The target, a DUF2188 domain-containing protein from Caulobacteraceae: MPTVISVAPEGEGWAVRCPEFENAMIFKSGARAEAAARRLAQRFGRAGRPCVLELRLRNGDVAGRFLCPAEQSLDPARSRAA

The starting design, a 73-residue minibinder: MNKSLKFFLKQIKIYRLEIFKDGNKWIVDFLARFKDDPPDSRFEFTLIVTEEQLKIVIKNAKKYPGVKISYLN

The predicted pose of the binder on its target:
Amino acid sequence: MPTVISVAPEGEGWAVRCPEFENAMIFKSGARAEAAARRLAQRFGRAGRPCVLELRLRNGDVAGRFLCPAEQSLDPARSRAA
Amino acid sequence: MNKSLKFFLKQIKIYRLEIFKDGNKWIVDFLARFKDDPPDSRFEFTLIVTEEQLKIVIKNAKKYPGVKISYLN
Repeated sequence: MPTVISVAPEGEGWAVRCPEFENAMIFKSGARAEAAARRLAQRFGRAGRPCVLELRLRNGDVAGRFLCPAEQSLDPARSRAA
Repeated sequence: MNKSLKFFLKQIKIYRLEIFKDGNKWIVDFLARFKDDPPDSRFEFTLIVTEEQLKIVIKNAKKYPGVKISYLN
């Protein structure tokens, strides 16, 4: 099952959350939160954990969801064979 | 569980912790970077942690020579 990494407003800041990490990373801006969440998703992918990145707007509505596959499934040799 | 915190901490190098106790929880401001990134890619973020989690964070941070750890109260 893919991990959902969410970026959402929380209090006076922005939170990066996922179910596998009980703490939220709190950022001063949405742009910083999104950048960190994208980097975290890439690192999960290198560890073999596919992710969905869910970005929310200031009003809480979902702006988008992006599949971030595991790097093992993106091995260049396997991709060429497909 | 604390395995997800340990996994997260493996992804970063910590330069500074600023630690504040707020009631029965701990607020920890990090200055850190992802380990594969250049040193000038540092970023700040906050975690709200339990006392058990704080011990894990401090133990991890002390692995880095020159890390600055401050208590604000």

The site centred on a target strand carrying M25, I26 and F27, with the E20–A24 loop leading into it and a helix bearing R39 and R43 nearby. The binder's third strand paired with the target strand through a backbone hydrogen bond from T46 to target I26, while its first helix lay against target F21. All structures and outcomes described here were computed, and none was measured in an experiment.

Each candidate was made from the best design so far, called the parent sequence, and compared with it.

## Candidate 1: F45V

F45V, in the binder's third strand, was predicted to impair binding severely. The phenylalanine had rested against target M25 and F27, and with valine no reliable pose emerged. The smaller side chain probably covered too little of this hydrophobic patch to anchor the starting design.

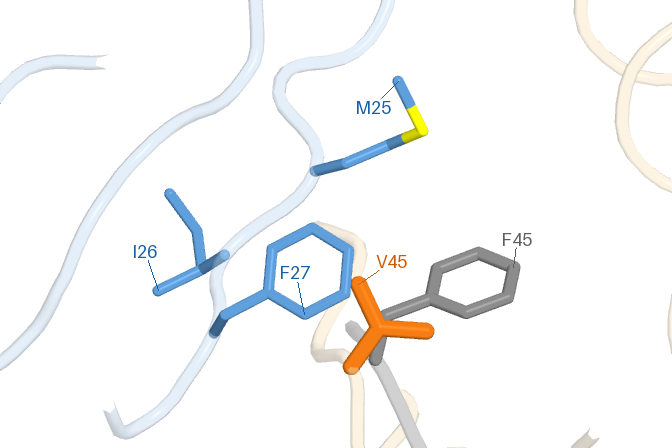
F45V beside target M25, I26 and F27, with the old side chain in gray, the new one in orange and target residues in blue. In every panel, a dashed line is a polar contact in that particular model; a bond that most other predictions lack is treated as absent in the text.

## Candidate 2: F7R

In the first helix, F7R was predicted to improve binding. Phenylalanine had made no lasting contact, whereas arginine hydrogen-bonded to the backbone of target E20. A long hydrogen-bond donor plausibly suited this exposed loop, although binder F34 lost its contact with target R39. F7R entered the parent sequence.

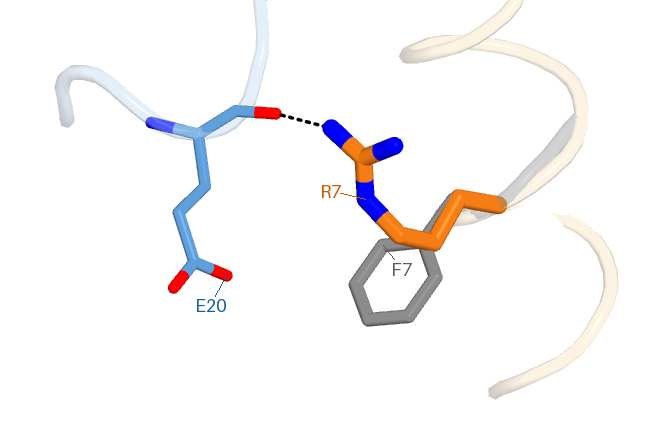
F7R near target E20, with the old binder laid onto the new pose.

## Candidate 3: Q11H

Q11H, further along that helix, was predicted to impair binding sharply. Histidine kept glutamine's hydrogen bond to target R43 and added packing against it, while binder S4 lost a hydrogen bond to the backbone of target E22. The stiffer ring may have shifted the helix, but the contacts hardly explained so large a penalty.

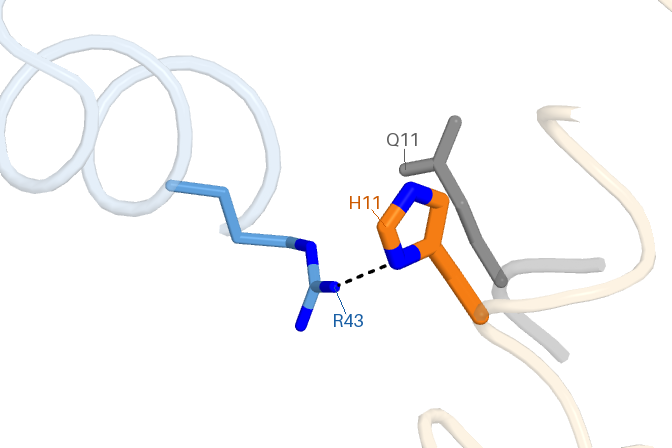
Q11H next to target R43.

## Candidate 4: D36Y

The loop substitution D36Y was predicted to impair binding. Aspartate's salt bridge with target R43 gave way to tyrosine packing on the same residue, and binder F34 regained contact with target R39. A negative charge seemed to suit this arginine-rich helix better than a bulky ring.

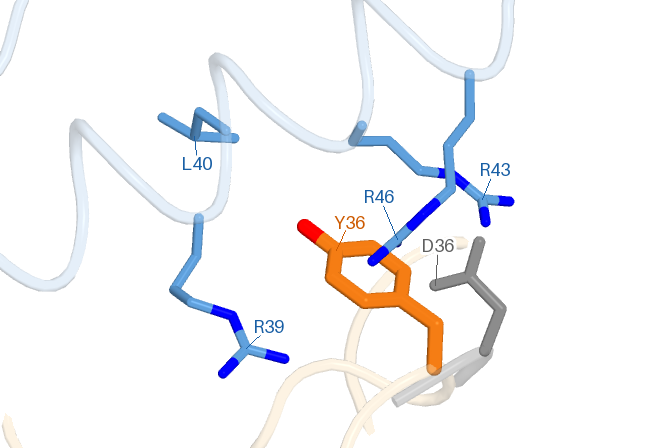
D36Y with target R39, L40, R43 and R46.

## Candidate 5: F43Y

Adding a hydroxyl in the third strand, F43Y, was predicted to impair binding greatly. Phenylalanine had lain against target M25 and F27; tyrosine instead packed against target R39 and hydrogen-bonded to it. The polar tip may have drawn the ring into a less favorable position.

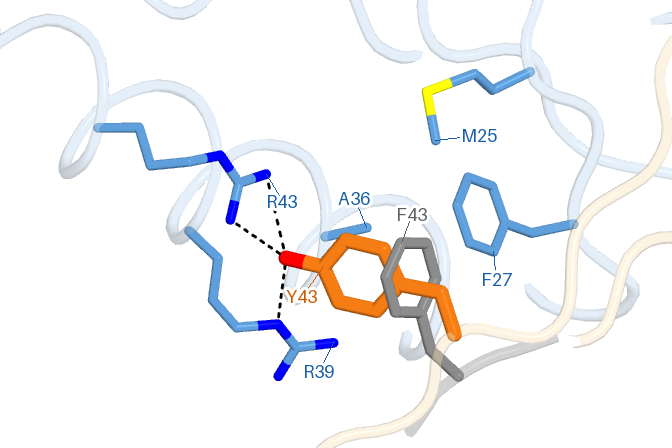
F43Y among target M25, F27, A36, R39 and R43.

## Candidate 6: M1S and V67A

Together, the loop substitutions M1S and V67A were predicted to improve binding. Methionine had had no stable partner, but S1 made a backbone hydrogen bond to target E22. Position 67 had no steady contact as either valine or alanine. Neither substitution was tested alone, so the credit could not be divided, and both were carried forward.

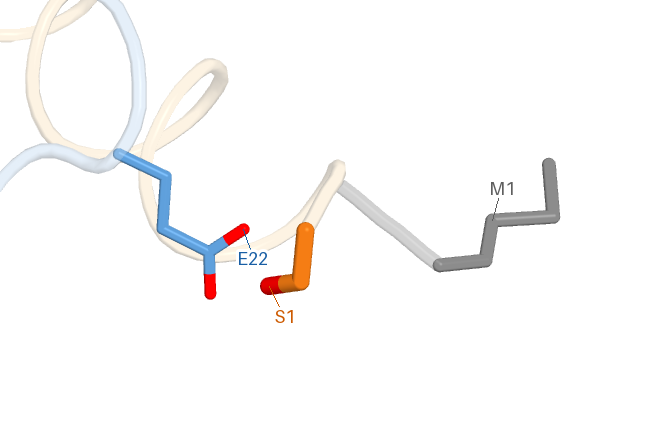
M1S near target E22, with the old binder superposed on the new pose.

## Candidate 7: F8L

F8L, in the first helix, was predicted to improve binding substantially and joined the parent sequence. Leucine touched target F21 and M25 just as phenylalanine had, but its neighbors changed. Binder R7 now packed against target F21, Q11 against target L40, and F34 against target A36.

A smaller hydrophobic residue may have let the surfaces settle together more closely. That apparently outweighed losing binder L5's packing on target F21 and the hydrogen bonds from binder S1 and R7 to the target loop.

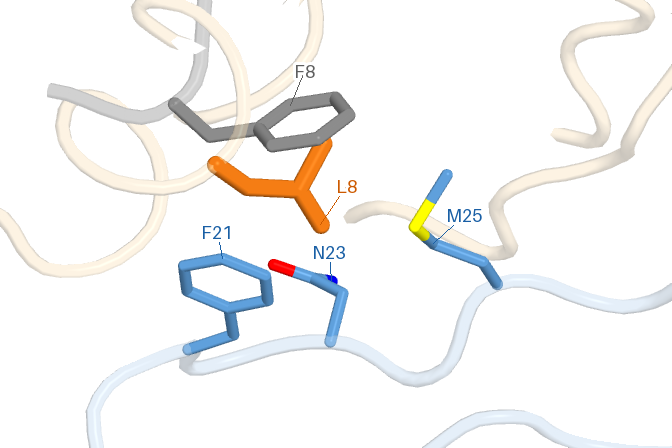
F8L with target F21, N23 and M25.

## Candidate 8: L8M and E44P

Pairing L8M in the first helix with E44P in the third strand was predicted to impair binding heavily. Methionine kept target F21 but lost M25. Proline gave up the salt bridge to target K28 and only grazed target F27 and R32. Proline also lacks a backbone NH and tends to distort strands, so either substitution could have been responsible.

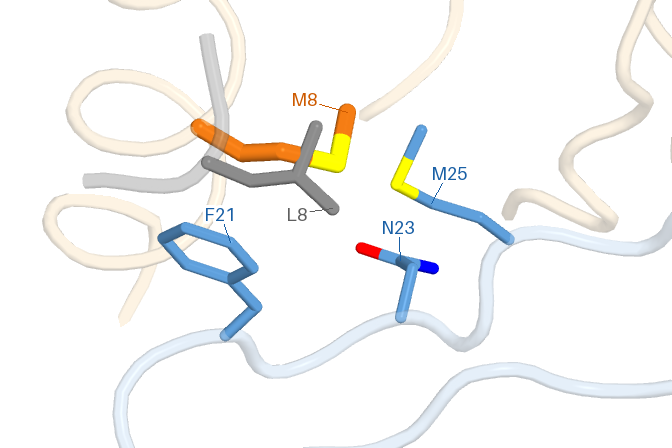
L8M beside target F21, N23 and M25.

## Candidate 9: Q11W and D36E

Q11W in the first helix, combined with D36E in a loop, was predicted to impair binding markedly. Tryptophan spread across target F21, L40, R43 and F44 but lost glutamine's hydrogen bond to R43. Glutamate kept the salt bridge to target R43 and added one to R46.

Meanwhile, binder F34 left target A36, and binder K35 lost its backbone hydrogen bond to target R43. The larger side chains may have wedged the surfaces apart even as they made contacts of their own.

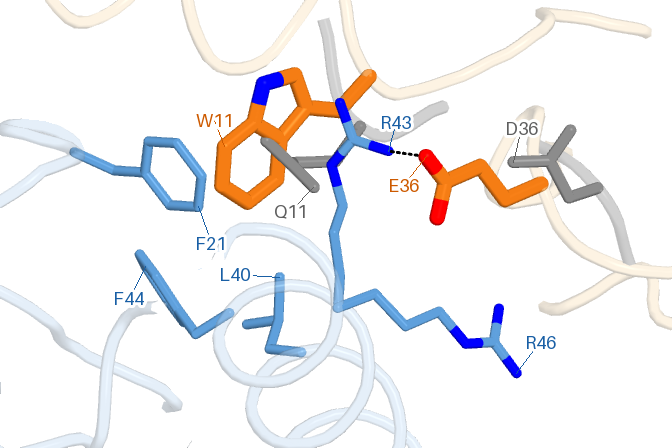
Q11W and D36E with target F21, L40, R43, F44 and R46.

## Candidate 10: Q53L

In the second helix, Q53L was predicted to impair binding. Glutamine's amide had hydrogen-bonded to target E22 and N23, whereas leucine merely brushed N23. Binder S1, S4 and R7 gained hydrogen bonds to the same loop, and binder Q11 lost contact with target L40. This polar edge appeared to favor a polar partner at position 53.

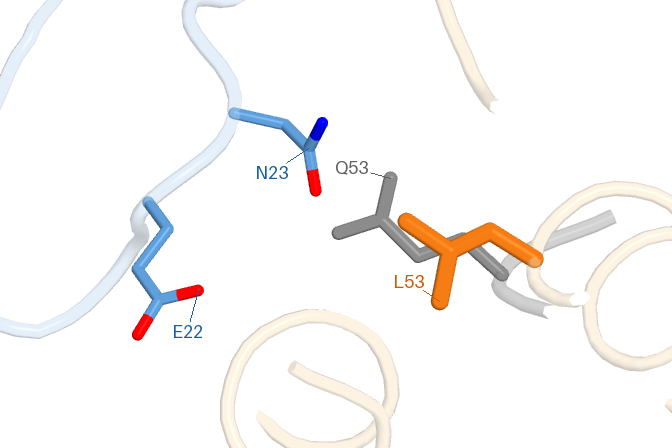
Q53L next to target E22 and N23.

## Candidate 11: L5S and F34Y

L5S in the first helix and F34Y in the second strand were jointly predicted to impair binding. Leucine had only skimmed target E22 and N23, and serine made no steady contact. Tyrosine kept target R39 and R43 but lost the nonpolar A36 and L40. Binder Q11 also lost target L40, and binder K35 its bond to target R43. A poorly accommodated hydroxyl was one possible cause, though serine could also have weakened the helix.

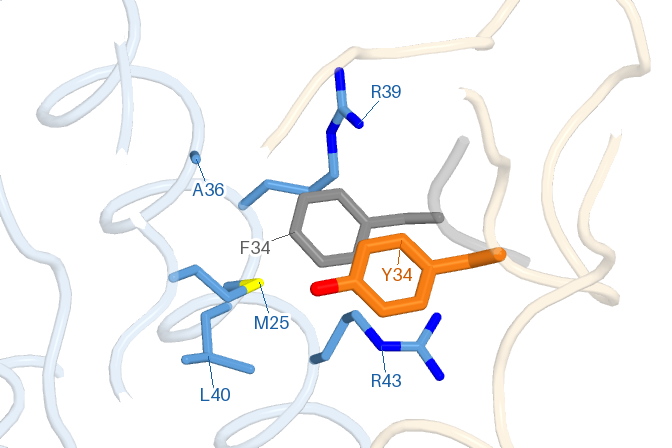
F34Y among target M25, A36, R39, L40 and R43.

## Candidate 12: F43H

F43H, in the third strand, left predicted binding about the same and was not kept. Histidine exchanged phenylalanine's contact with target F27 for one with target A36. Leaving F27 was therefore tolerable in this parent sequence, which suggested that the earlier tyrosine penalty involved something more, perhaps its greater length.

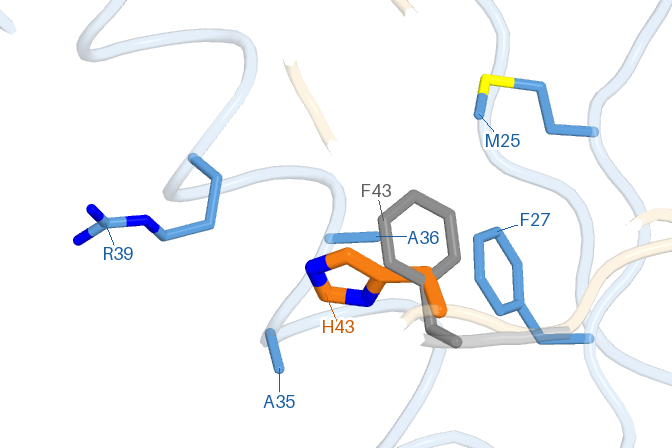
F43H with target M25, F27, A35, A36 and R39.

## Candidate 13: F34W

Enlarging the second-strand ring with F34W made little difference to predicted binding. Tryptophan retained the contacts with target A36, R39, L40 and R43 and also reached target M25. There seemed to be room for a larger aromatic residue but no clear reward, and the parent sequence kept phenylalanine.

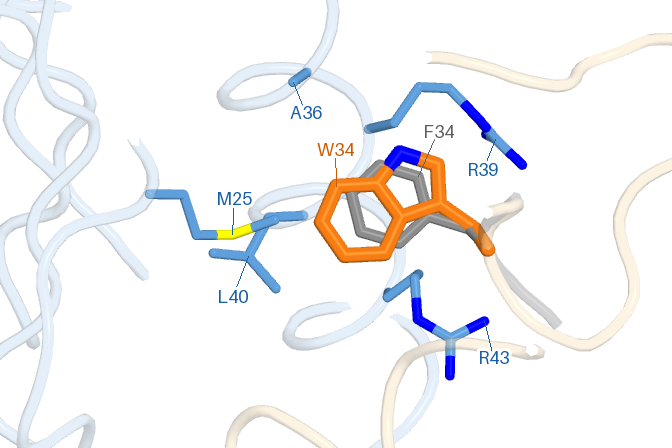
F34W against target M25, A36, R39, L40 and R43.

## Candidate 14: K35Y

The loop substitution K35Y was predicted neither to improve nor to impair binding, and was set aside. Both residues bonded to target R43 through the backbone, which probably made the side chain unimportant. Binder D37 gained packing on target R39 while binder D36 lost its salt bridge to target R43, so that bridge appeared dispensable here.

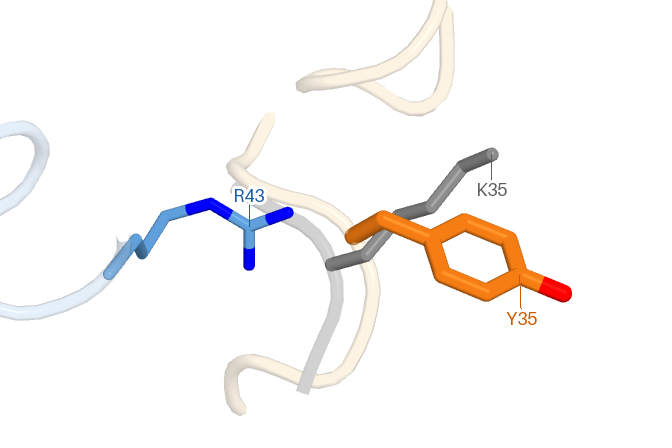
K35Y beside target R43.

## Candidate 15: L8Y

L8Y, in the first helix, was predicted to impair binding drastically. Leucine had nestled against target F21 and M25, but the tyrosine variant could not be placed on the target with confidence. Extra bulk and a hydroxyl were likely a poor match for this hydrophobic spot.

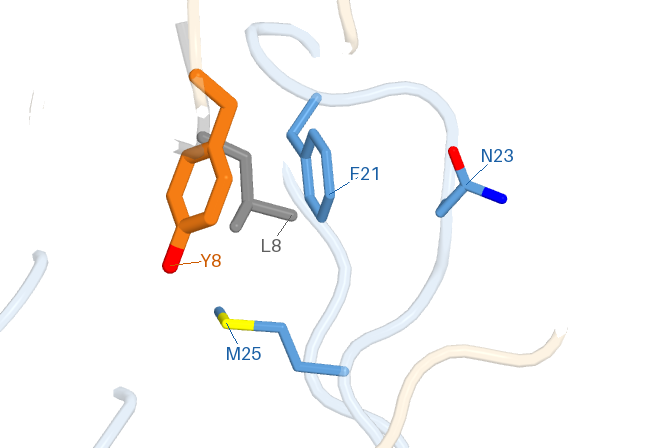
L8Y with target F21, N23 and M25.

## Candidate 16: R7E and K35E

Two charge reversals, R7E in the first helix and K35E in a loop, left predicted binding essentially unchanged and were not adopted. E7 packed against target F21 as arginine had. E35 lost the backbone hydrogen bond and scarcely reached target R43, while binder D37 gained packing on target R39. Neither positive charge seemed essential, consistent with R7 having already lost its bond to target E20.

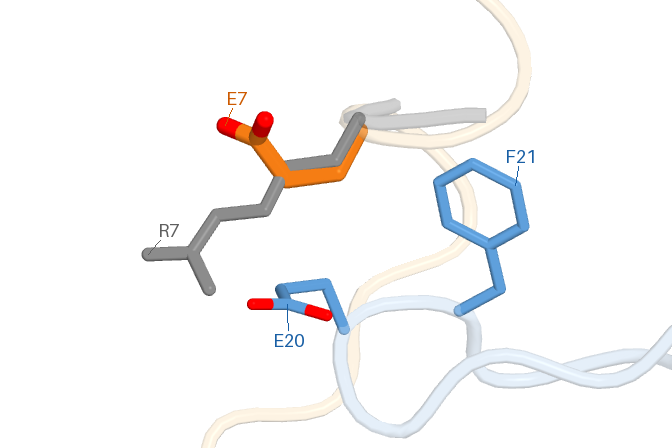
R7E near target E20 and F21.

## Candidate 17: L8A

Trimming the first-helix leucine with L8A was predicted to impair binding severely. Alanine still touched target F21 but no longer reached M25. The packing that binder R7, Q11 and F34 had gained with leucine disappeared, and new contacts from binder L5, D36 and F43 did not compensate. Alanine was probably too small to fill the space.

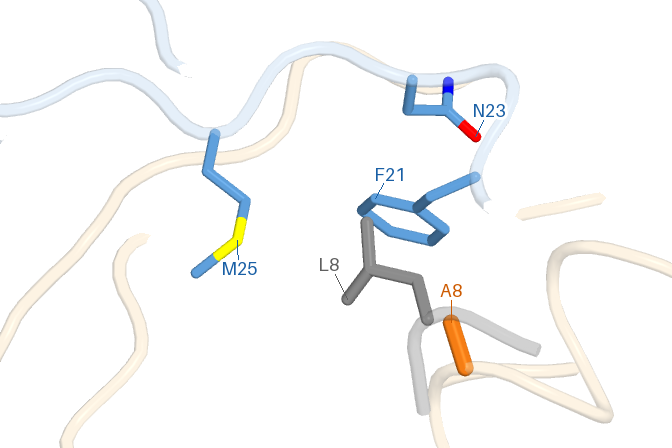
L8A beside target F21, N23 and M25.

## Candidate 18: L8W

At the same position, L8W was predicted to impair binding by a wide margin. Tryptophan contacted both target F21 and M25, and binder L5, F43 and L47 gained packing on that patch. Yet binder R7, Q11 and F34 lost their contacts with target F21, L40 and A36, respectively. The large ring may have prevented the close fit that leucine allowed.

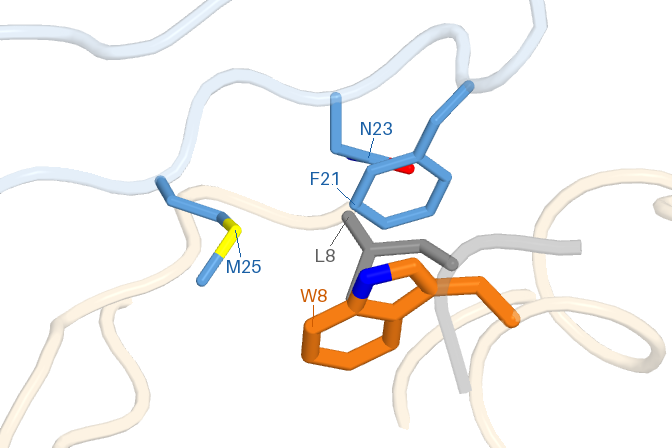
L8W with target F21, N23 and M25.

## Candidate 19: F45V

Made on the current parent sequence, F45V had little effect on predicted binding and was not retained. Valine kept the third strand's contacts with target M25 and F27, while binder K3, L47 and I48 gained packing on target F21, N23 and I26, respectively. The same substitution had been very costly in the starting design, so the intervening changes may have made the interface less dependent on this ring.

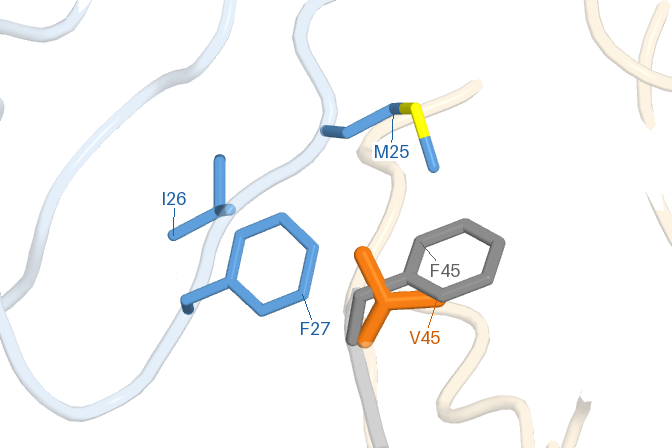
F45V against target M25, I26 and F27.

## The final design

Candidate 7 was the best overall. It carried M1S, F7R, F8L and V67A, which together were predicted to improve binding greatly over the start.

Its sequence: SNKSLKRLLKQIKIYRLEIFKDGNKWIVDFLARFKDDPPDSRFEFTLIVTEEQLKIVIKNAKKYPGAKISYLN

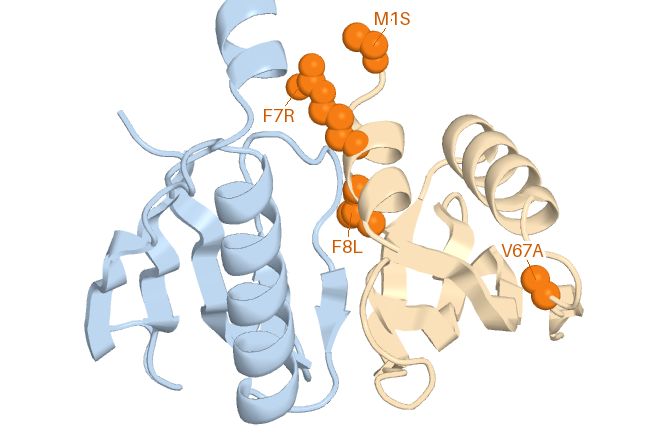
The final complex, with the target in pale blue, the binder in pale orange and side chains that differ from the start as orange spheres.

## What this target wants from a binder

The predictions favored a well-fitted hydrophobic surface over target F21, M25 and F27, alongside backbone hydrogen bonds from binder T46 and I48 to target I26 and N23. The clearest preference was for leucine at binder position 8, where alanine, phenylalanine, tyrosine and tryptophan all fared much worse. Binder position 34 accepted phenylalanine or tryptophan against the target helix. Phenylalanine served at binder positions 43 and 45, with histidine and valine, respectively, tolerated in the final background.

Around that core, the predictions favored keeping polar residues: binder Q11 for target R43, Q53 for target E22 and N23, and an acidic D36 near the target's arginines. Binder D37 and E44 formed salt bridges with target R39 and K28, though neither was tested alone. Binder positions 7 and 35 were more permissive in the final design.

The substitutions to avoid were rings at binder positions 8 and 11, tyrosine at 36 or 43, leucine at 53 and, less certainly, proline in the pairing strand. Extra contacts from a larger side chain did not by themselves improve predicted binding; what seemed to matter more was whether its neighbors could still fit against the target.